# Mutations in a nanobody designed against an actinomycete acyl dehydratase

The nanobody covers a surface of loops and helical segments on its target, an acyl dehydratase from Actinomycetes. This patch mixes aliphatic and aromatic side chains with polar and acidic groups. All structures here are model-generated, and every binding effect is predicted from them rather than measured.

Target sequence: MTLDTQTYAVTRADLVAYAEASGDHNPIHQDEDVARSVGLPGVIAHGMYTMALAARAVATWFPGAEVVSLGCKFTSPVVVPAEGAVDVVVAGEVKSSEDGLTTVALTVTSAGQKVLGMPKAVVRADG

Starting nanobody: QVQLQESGGGLVQAGGSLRLSCAASGSISFFDTLTWYRQAPGKQREWVATMLDDELDLYASSVEGRFTLSRDNAKNTVYLQMNSLKPEDTAVYYCNLLQGRDHYWGQGTQVTVSS

This is the structural model for those sequences.
Amino acid sequence: MTLDTQTYAVTRADLVAYAEASGDHNPIHQDEDVARSVGLPGVIAHGMYTMALAARAVATWFPGAEVVSLGCKFTSPVVVPAEGAVDVVVAGEVKSSEDGLTTVALTVTSAGQKVLGMPKAVVRADG
Amino acid sequence: QVQLQESGGGLVQAGGSLRLSCAASGSISFFDTLTWYRQAPGKQREWVATMLDDELDLYASSVEGRFTLSRDNAKNTVYLQMNSLKPEDTAVYYCNLLQGRDHYWGQGTQVTVSS
Repeated sequence: MTLDTQTYAVTRADLVAYAEASGDHNPIHQDEDVARSVGLPGVIAHGMYTMALAARAVATWFPGAEVVSLGCKFTSPVVVPAEGAVDVVVAGEVKSSEDGLTTVALTVTSAGQKVLGMPKAVVRADG
Repeated sequence: QVQLQESGGGLVQAGGSLRLSCAASGSISFFDTLTWYRQAPGKQREWVATMLDDELDLYASSVEGRFTLSRDNAKNTVYLQMNSLKPEDTAVYYCNLLQGRDHYWGQGTQVTVSS
């Protein structure tokens, strides 16, 4: 079963807010010159911010359900422009639903690139 | 203050391999960025590879597929495995740790690839 694709616009301001909330103040997430100095094409989103967007999509598809697990690895950075936003697109497909557990295969992309490798969520129905 | 020490450089024939080490005097945090650069005589310093988090490593196109980053957290050490070496890889290799806005540099280790 294919779930409704979720699209999240990510801005430099979102990364500033995430840095404050998470404590990850690495300047590669805010300072273009620093990011370029370490080989990046520009400022990138925190990897955990991208994972949080995937979790948000799961919560949108399964309101009230417990997210039992959300597993992935990072495969490409999300480059965030100085002005405006870049999209992070979260697609989902239900693969199984057994013993009150639903397994969802995720696809998370930005600018046409997969940014999470083999993302999968397992949710438990509320009630 | 973090101190970095590179090691593992040397003389090797083309097609050979070397493993460089960058040992840090303190823990390398998930929030830190460790980068390898190289500088050949008479040339500008060139970016080689960057370790972002444990699962995402970036490489310059000239070394992608030949060089691999890894780490040993128990030893506070990051490694650069260099395979299929070419004479063009001859340079002094430096590691850099970005901690906050502060850059910490090692002294460098010489890699010489003979044809």

Numbering is sequential along each chain and follows no antibody scheme. At the start, the binder's first complementarity-determining loop (CDR1) meets target Gly23, Asp24, Asn26 and Val38. CDR2 covers target Val38, Leu40 and the loop from Phe74 to Pro77, while CDR3 reaches target Asp31 and Val34. The framework touches target Ser37 and Gly39. Each trial mutates the best design so far, called the reference, and is compared with it.

## Trial 1: L52F, L58V and L98S

Should L52F, L58V and L98S be adopted, the target is predicted to be held far more weakly. In the reference, CDR2 residues Leu52 and Leu58 rest on target Leu40, and Leu98 in CDR3 lies against target Val34. The variant cannot be placed reliably, so its contacts are unknown. Making these leucines bulkier, shorter and polar, respectively, may spoil a hydrophobic fit, but their effects cannot be separated. The starting design remains the reference.

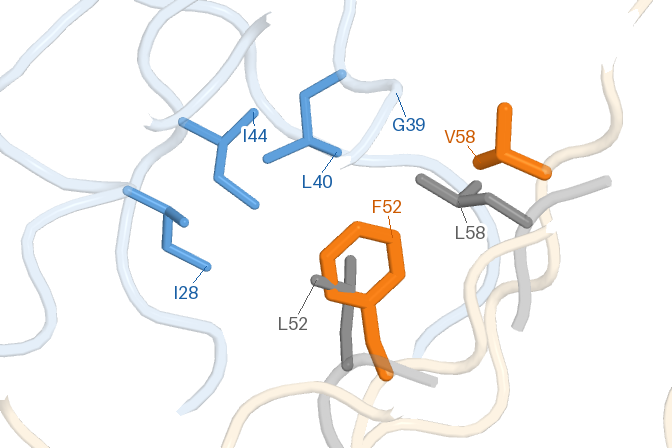
L52F and L58V near target Ile28, Gly39, Leu40 and Ile44, with old side chains in gray, new ones in orange and target residues in blue. Each close-up shows one of several predicted models, with close polar atoms joined by dashes; the description keeps to bonds found in a majority of the models.

## Trial 2: R101V

If R101V is applied to the binder, predicted binding stays roughly flat. Arg101 in CDR3 forms a salt bridge with target Asp31, whereas valine makes no lasting contact. The bridge seems to add little, perhaps because pairing the charges barely repays the cost of removing their water. The mutation is not kept.

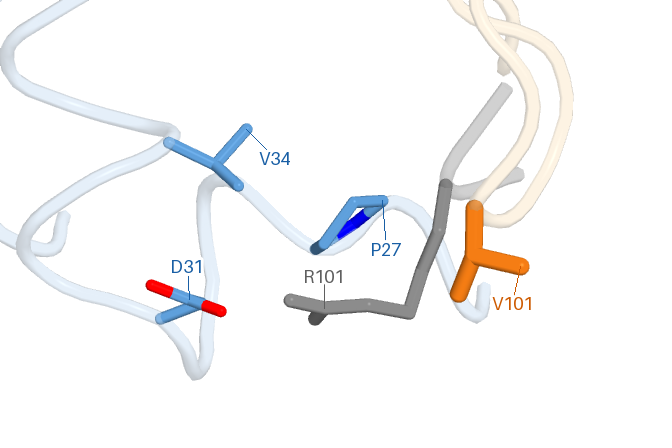
R101V beside target Pro27, Asp31 and Val34.

## Trial 3: D32R

When D32R is applied, the modelled grip on the target persists almost unchanged. Aspartate and arginine at this CDR1 position both only graze target Asn26. The neighbouring binder residue Phe31 loses its backbone hydrogen bond to that asparagine, with no evident net cost. The reference keeps Asp32.

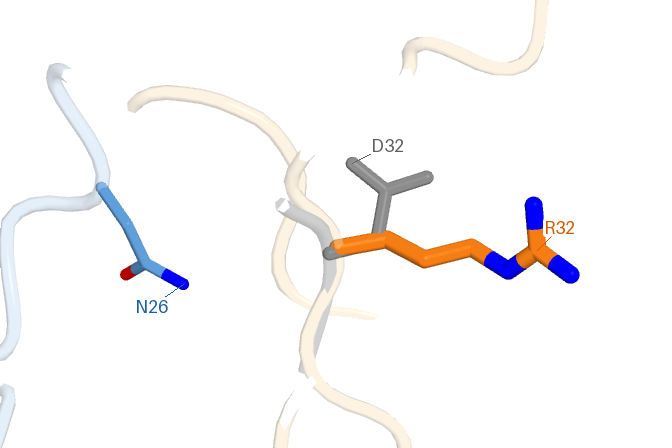
D32R beside target Asn26.

## Trial 4: F31L and D53L

In models of the complex, the variant with F31L and D53L binds more favorably than the reference. Phe31 in CDR1 lies over target Gly23 and Asp24. The smaller leucine gives up Gly23 but retains Asp24 and the backbone hydrogen bond to target Asn26. Position 53 in CDR2 has no consistent target partner before or after.

These contacts do not explain the gain. Removing an acid from a binder facing a partly acidic surface could help, but neither mutation is tested alone. Both enter the reference.

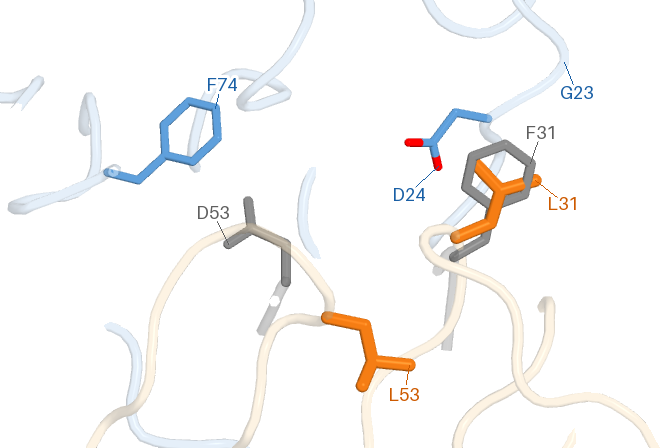
F31L and D53L with target Gly23, Asp24 and Phe74.

## Trial 5: H103R

Should H103R be adopted, the target is expected to be held more tightly. His103 in CDR3 does not engage the target, while arginine forms a hydrogen bond to target Ser37 in a helical segment. The longer side chain probably brings a donor within reach of an otherwise distant partner. The gain comes even though binder Leu52 loses a contact it has in the reference with target Ile28. Arg103 is carried forward.

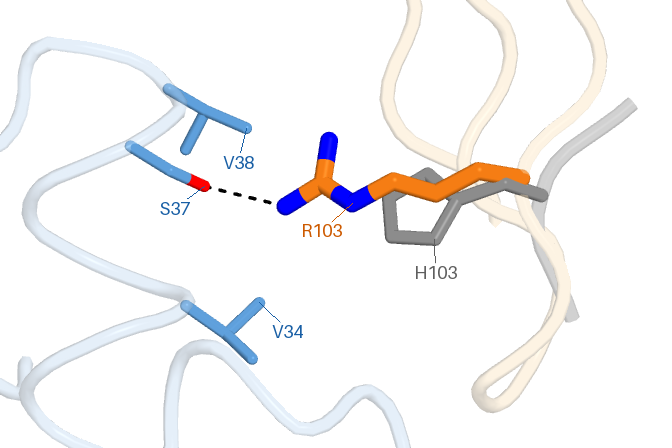
H103R near target Val34, Ser37 and Val38.

## Trial 6: L98K

If L98K is applied, computed binding goes down sharply. In the current reference, CDR3 residue Leu98 sits against target Pro27, and the lysine variant yields no dependable model of the complex. A charged amine is plausibly a poor replacement for a hydrocarbon side chain beside the nonpolar proline ring. Leu98 stays.

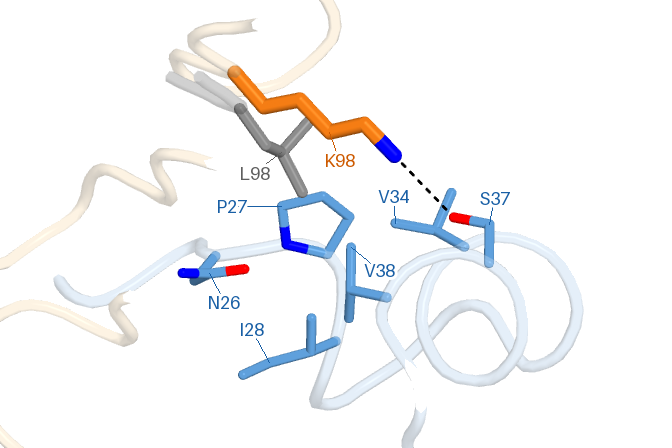
L98K among target Asn26, Pro27, Ile28, Val34, Ser37 and Val38.

## Trial 7: D54Y

When D54Y is applied, predicted affinity remains about the same. Asp54 in CDR2 only brushes target Phe74, and tyrosine does no more. An aromatic ring near another aromatic ring does not necessarily stack on it, and this position seems too peripheral to benefit. The reference is unchanged.

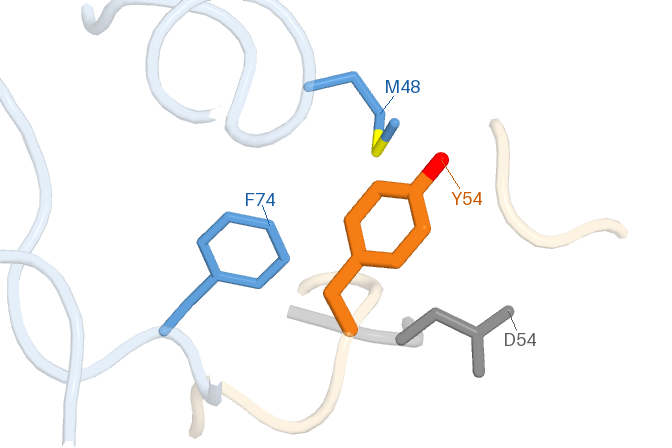
D54Y with target Met48 and Phe74.

## Trial 8: T33W

The T33W variant is modelled to bind far less favorably than the reference. Thr33 in CDR1 hydrogen-bonds to target Asn26 and fits against target Val38, a setting suited to a small residue with both a hydroxyl and a methyl group. With tryptophan, the binder's placement becomes uncertain. The indole is probably too large for the site and unable to reproduce the polar contact. Thr33 is retained.

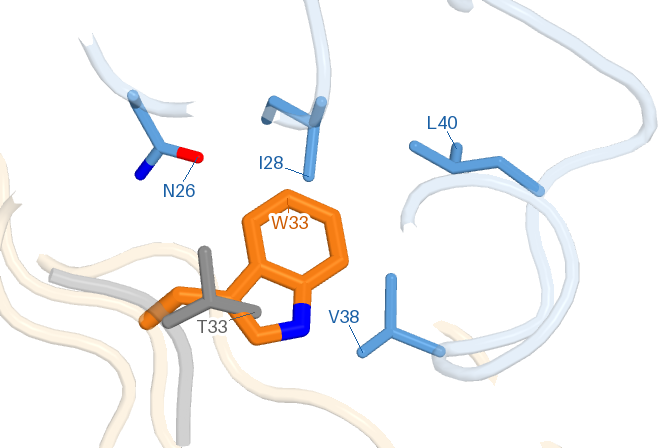
T33W near target Asn26, Ile28, Val38 and Leu40.

## Trial 9: L98D and R101H

Should L98D and R101H be adopted in CDR3, the predicted hold on the target is much weaker. Asp98 still lies against target Pro27, as leucine does. Arg101 has no stable partner in this reference, and histidine only skims target His25. Elsewhere, binder Thr35 and Leu52 gain contacts with target Val38 and Leu40, respectively, but binder Arg103 loses its hydrogen bond to target Ser37.

A carboxylate against proline may be costly, which would agree with the lysine result at position 98. The second mutation and the lost hydrogen bond may also contribute. Neither mutation is kept.

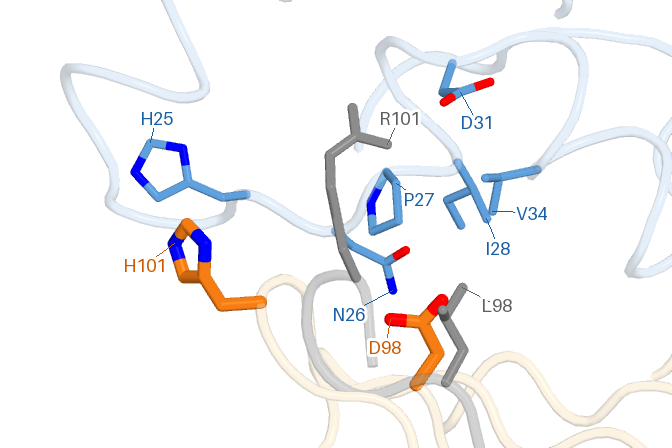
L98D and R101H with target His25, Asn26, Pro27, Ile28, Asp31 and Val34.

## Trial 10: T33D and R103T

If T33D and R103T are applied together, binding is predicted to fall steeply. They replace the CDR1 threonine that touches target Asn26 and Val38 and the CDR3 arginine that bonds to target Ser37. No trustworthy arrangement emerges for the variant. Aspartate may put a charge against the valine, and threonine may be too short to reach the serine, but the share of each is unknown. The reference stands.

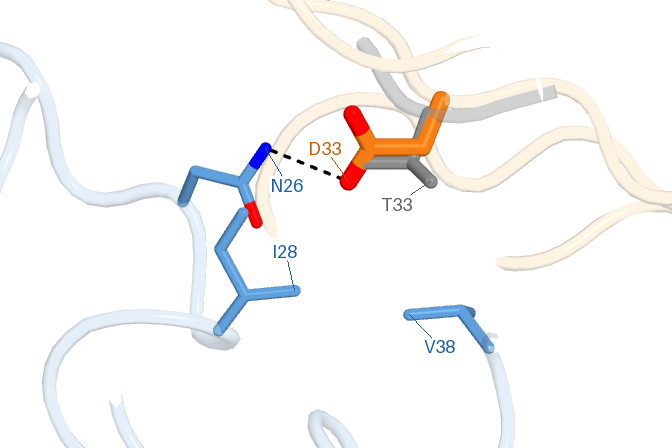
T33D near target Asn26, Ile28 and Val38.

## Trial 11: L31F, L56M and R103H

When L31F, L56M and R103H are applied, the interaction is expected to weaken. Restoring binder Phe31 recovers contact with target Gly23, while restoring binder His103 removes the hydrogen bond to target Ser37. In CDR2, Leu56 spans target Phe74, Thr75, Ser76 and Pro77, and methionine keeps all but Thr75. Undoing H103R is a likely contributor, given trial 5, although the other mutations may matter too. None is carried forward.

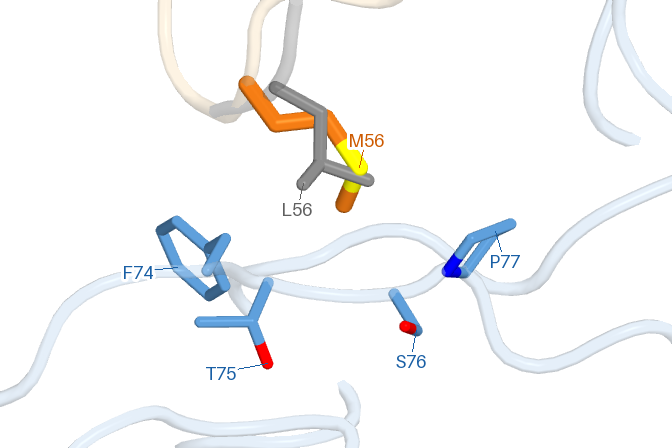
L56M beside target Phe74, Thr75, Ser76 and Pro77.

## Trial 12: L31Y, L52Y and E55Y

In the computed complex, the variant with L31Y, L52Y and E55Y binds less favorably than the reference. Binder Tyr31 keeps the leucine's contacts, covers target Gly23 and hydrogen-bonds to the backbone of target Ser22. In CDR2, Leu52 lightly touches target Ile28, Leu40 and Ile44, whereas Tyr52 settles on Ile28. Binder position 55 contacts target Phe74 as either glutamate or tyrosine.

The added contacts do not account for the loss. Crowding or partial burial of hydroxyl groups may offset them. The reference stays as it is.

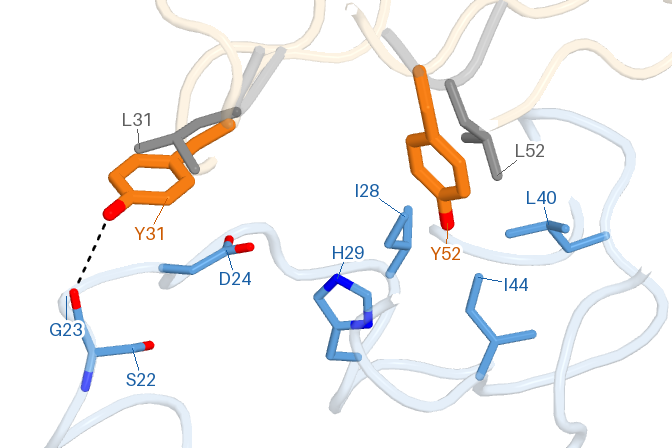
L31Y and L52Y with target Ser22, Gly23, Asp24, Ile28, His29, Leu40 and Ile44.

## Trial 13: R101K

Should R101K be adopted, the target is predicted to be held about equally tightly. Neither arginine nor lysine at this CDR3 position makes a persistent contact in this background. The exchange preserves the positive charge and appears to offer the target nothing new. It is not kept.

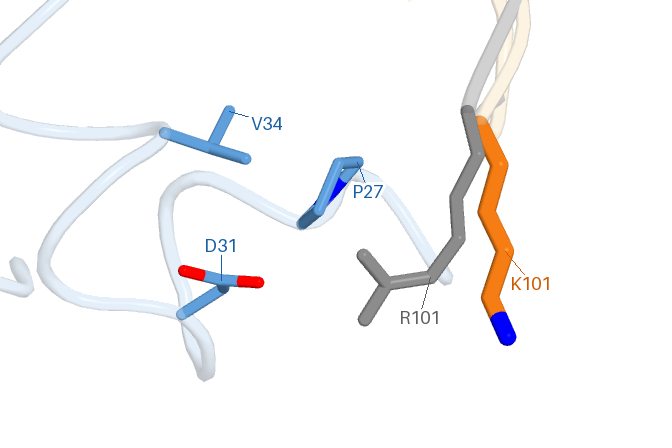
R101K near target Pro27, Asp31 and Val34.

## Trial 14: E55L, L58I and R101Y

If E55L, L58I and R101Y are applied, predicted binding goes up. Where binder Arg101 is unengaged, Tyr101 lies against target Pro27, Asp31 and Val34 and hydrogen-bonds to Asp31. Tyrosine appears well matched to this spot, with a ring for the nonpolar residues and a hydroxyl for the acid.

In CDR2, Leu55 keeps the glutamate's contact with target Phe74 using an uncharged side chain, and Ile58 retains target Leu40 while adding Gly39. Binder Leu52 also settles on target Leu40, and binder Leu98 loses its contact with target Pro27. Tyr101 shows the most visible change, but the gain belongs to the set. All three mutations enter the reference.

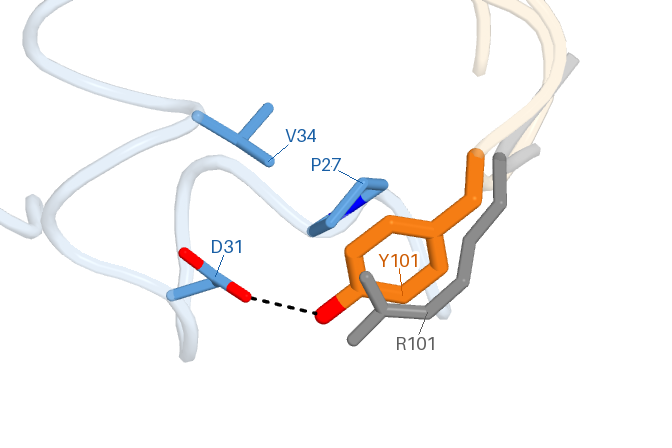
R101Y near target Pro27, Asp31 and Val34.

## Trial 15: D32R

When D32R is applied to this reference, the modelled interaction weakens greatly. Binder Asp32 grazes target Asn26, but arginine finds no stable partner. The nanobody shifts on the target, and its Leu31 loses both the contact with target Asp24 and the backbone hydrogen bond to target Asn26.

The same mutation is about neutral in trial 3, although it removes that hydrogen bond there too. Asp32 may therefore help position CDR1, with the cost of replacing it depending on the rest of the binder. The mutation is discarded.

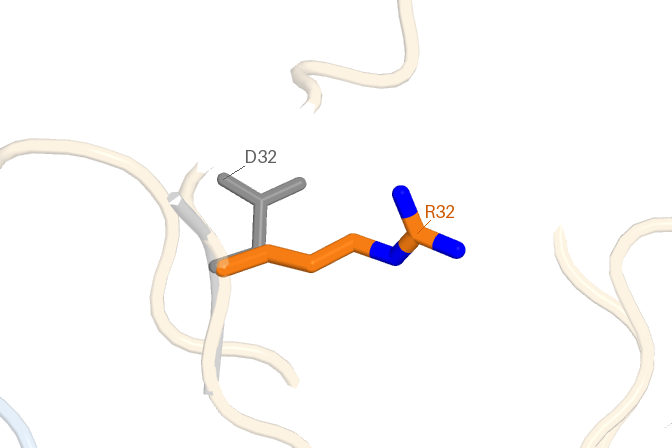
D32R, with the previous binder superimposed on the new pose.

## Trial 16: L56W and Y101V

In models of the complex, the variant with L56W and Y101V binds far less favorably than the reference. Binder Trp56 keeps the leucine's contacts with target Phe74, Ser76 and Pro77 and adds Thr75. Binder Val101 loses all of the tyrosine's interactions, while Leu98 returns to target Pro27.

Losing the tyrosine is a plausible cause, since valine is about neutral when it replaces arginine in trial 2. A penalty from the bulky tryptophan cannot be excluded. Neither mutation is kept.

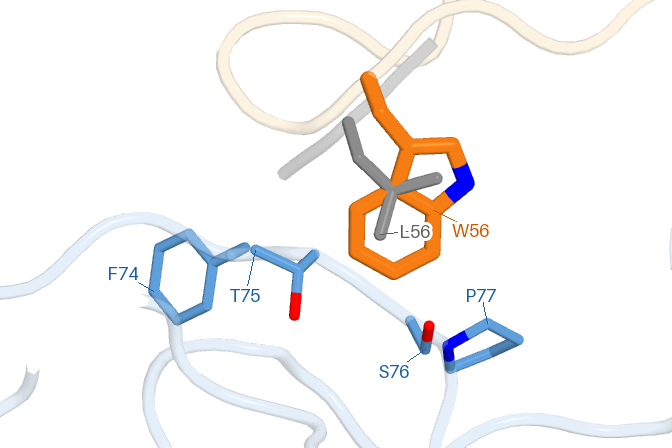
L56W beside target Phe74, Thr75, Ser76 and Pro77.

## The final design

The best design is the reference from trial 14, which carries F31L, D53L, E55L, L58I, R101Y and H103R. It is predicted to bind far better than the starting nanobody, and its interface is modelled with confidence.

Final sequence: QVQLQESGGGLVQAGGSLRLSCAASGSISFLDTLTWYRQAPGKQREWVATMLLDLLDIYASSVEGRFTLSRDNAKNTVYLQMNSLKPEDTAVYYCNLLQGYDRYWGQGTQVTVSS

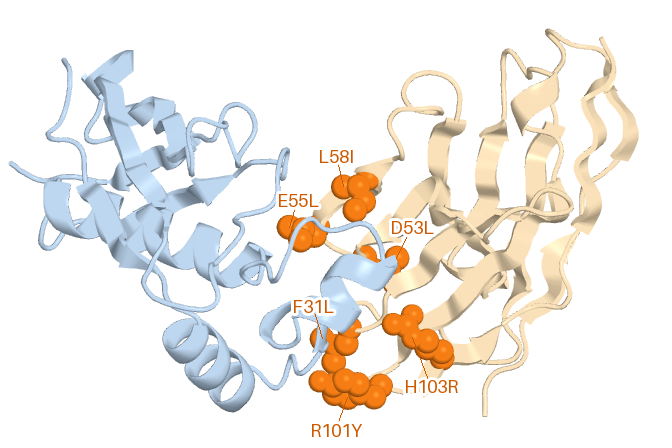
The final complex, with the target in pale blue, the binder in pale orange and side chains that differ from the start as orange spheres.

## What the predictions favor on this target

The predictions favor aliphatic side chains in CDR2, with Leu52 and Ile58 on target Leu40, Leu55 on target Phe74, and Leu56 along the target loop from Phe74 to Pro77. These positions are mutated only in combinations, so their individual preferences are tentative.

Polar contacts complete the interface. In CDR1, Leu31 rests on target Asp24 and bonds through its backbone to target Asn26, while the small Thr33 meets both Asn26 and Val38 of the target. In CDR3, the models favor a long hydrogen-bond donor, Arg103, for target Ser37, and probably a hydroxyl-bearing ring, Tyr101, for target Pro27, Asp31 and Val34. Binder Tyr37, Trp47 and Thr50 bond to the target backbone at Ser37 and Val38, although no trial tests them.

The results argue against bulk at binder position 33 and lysine at 98, and, less directly, against aspartate at either position or serine at 98. Arginine at 32 is best avoided in the final background. Additional contacts alone are an unreliable guide, since variants with larger aromatic residues at binder positions 31, 52 and 56 gain some locally yet are predicted to bind less well.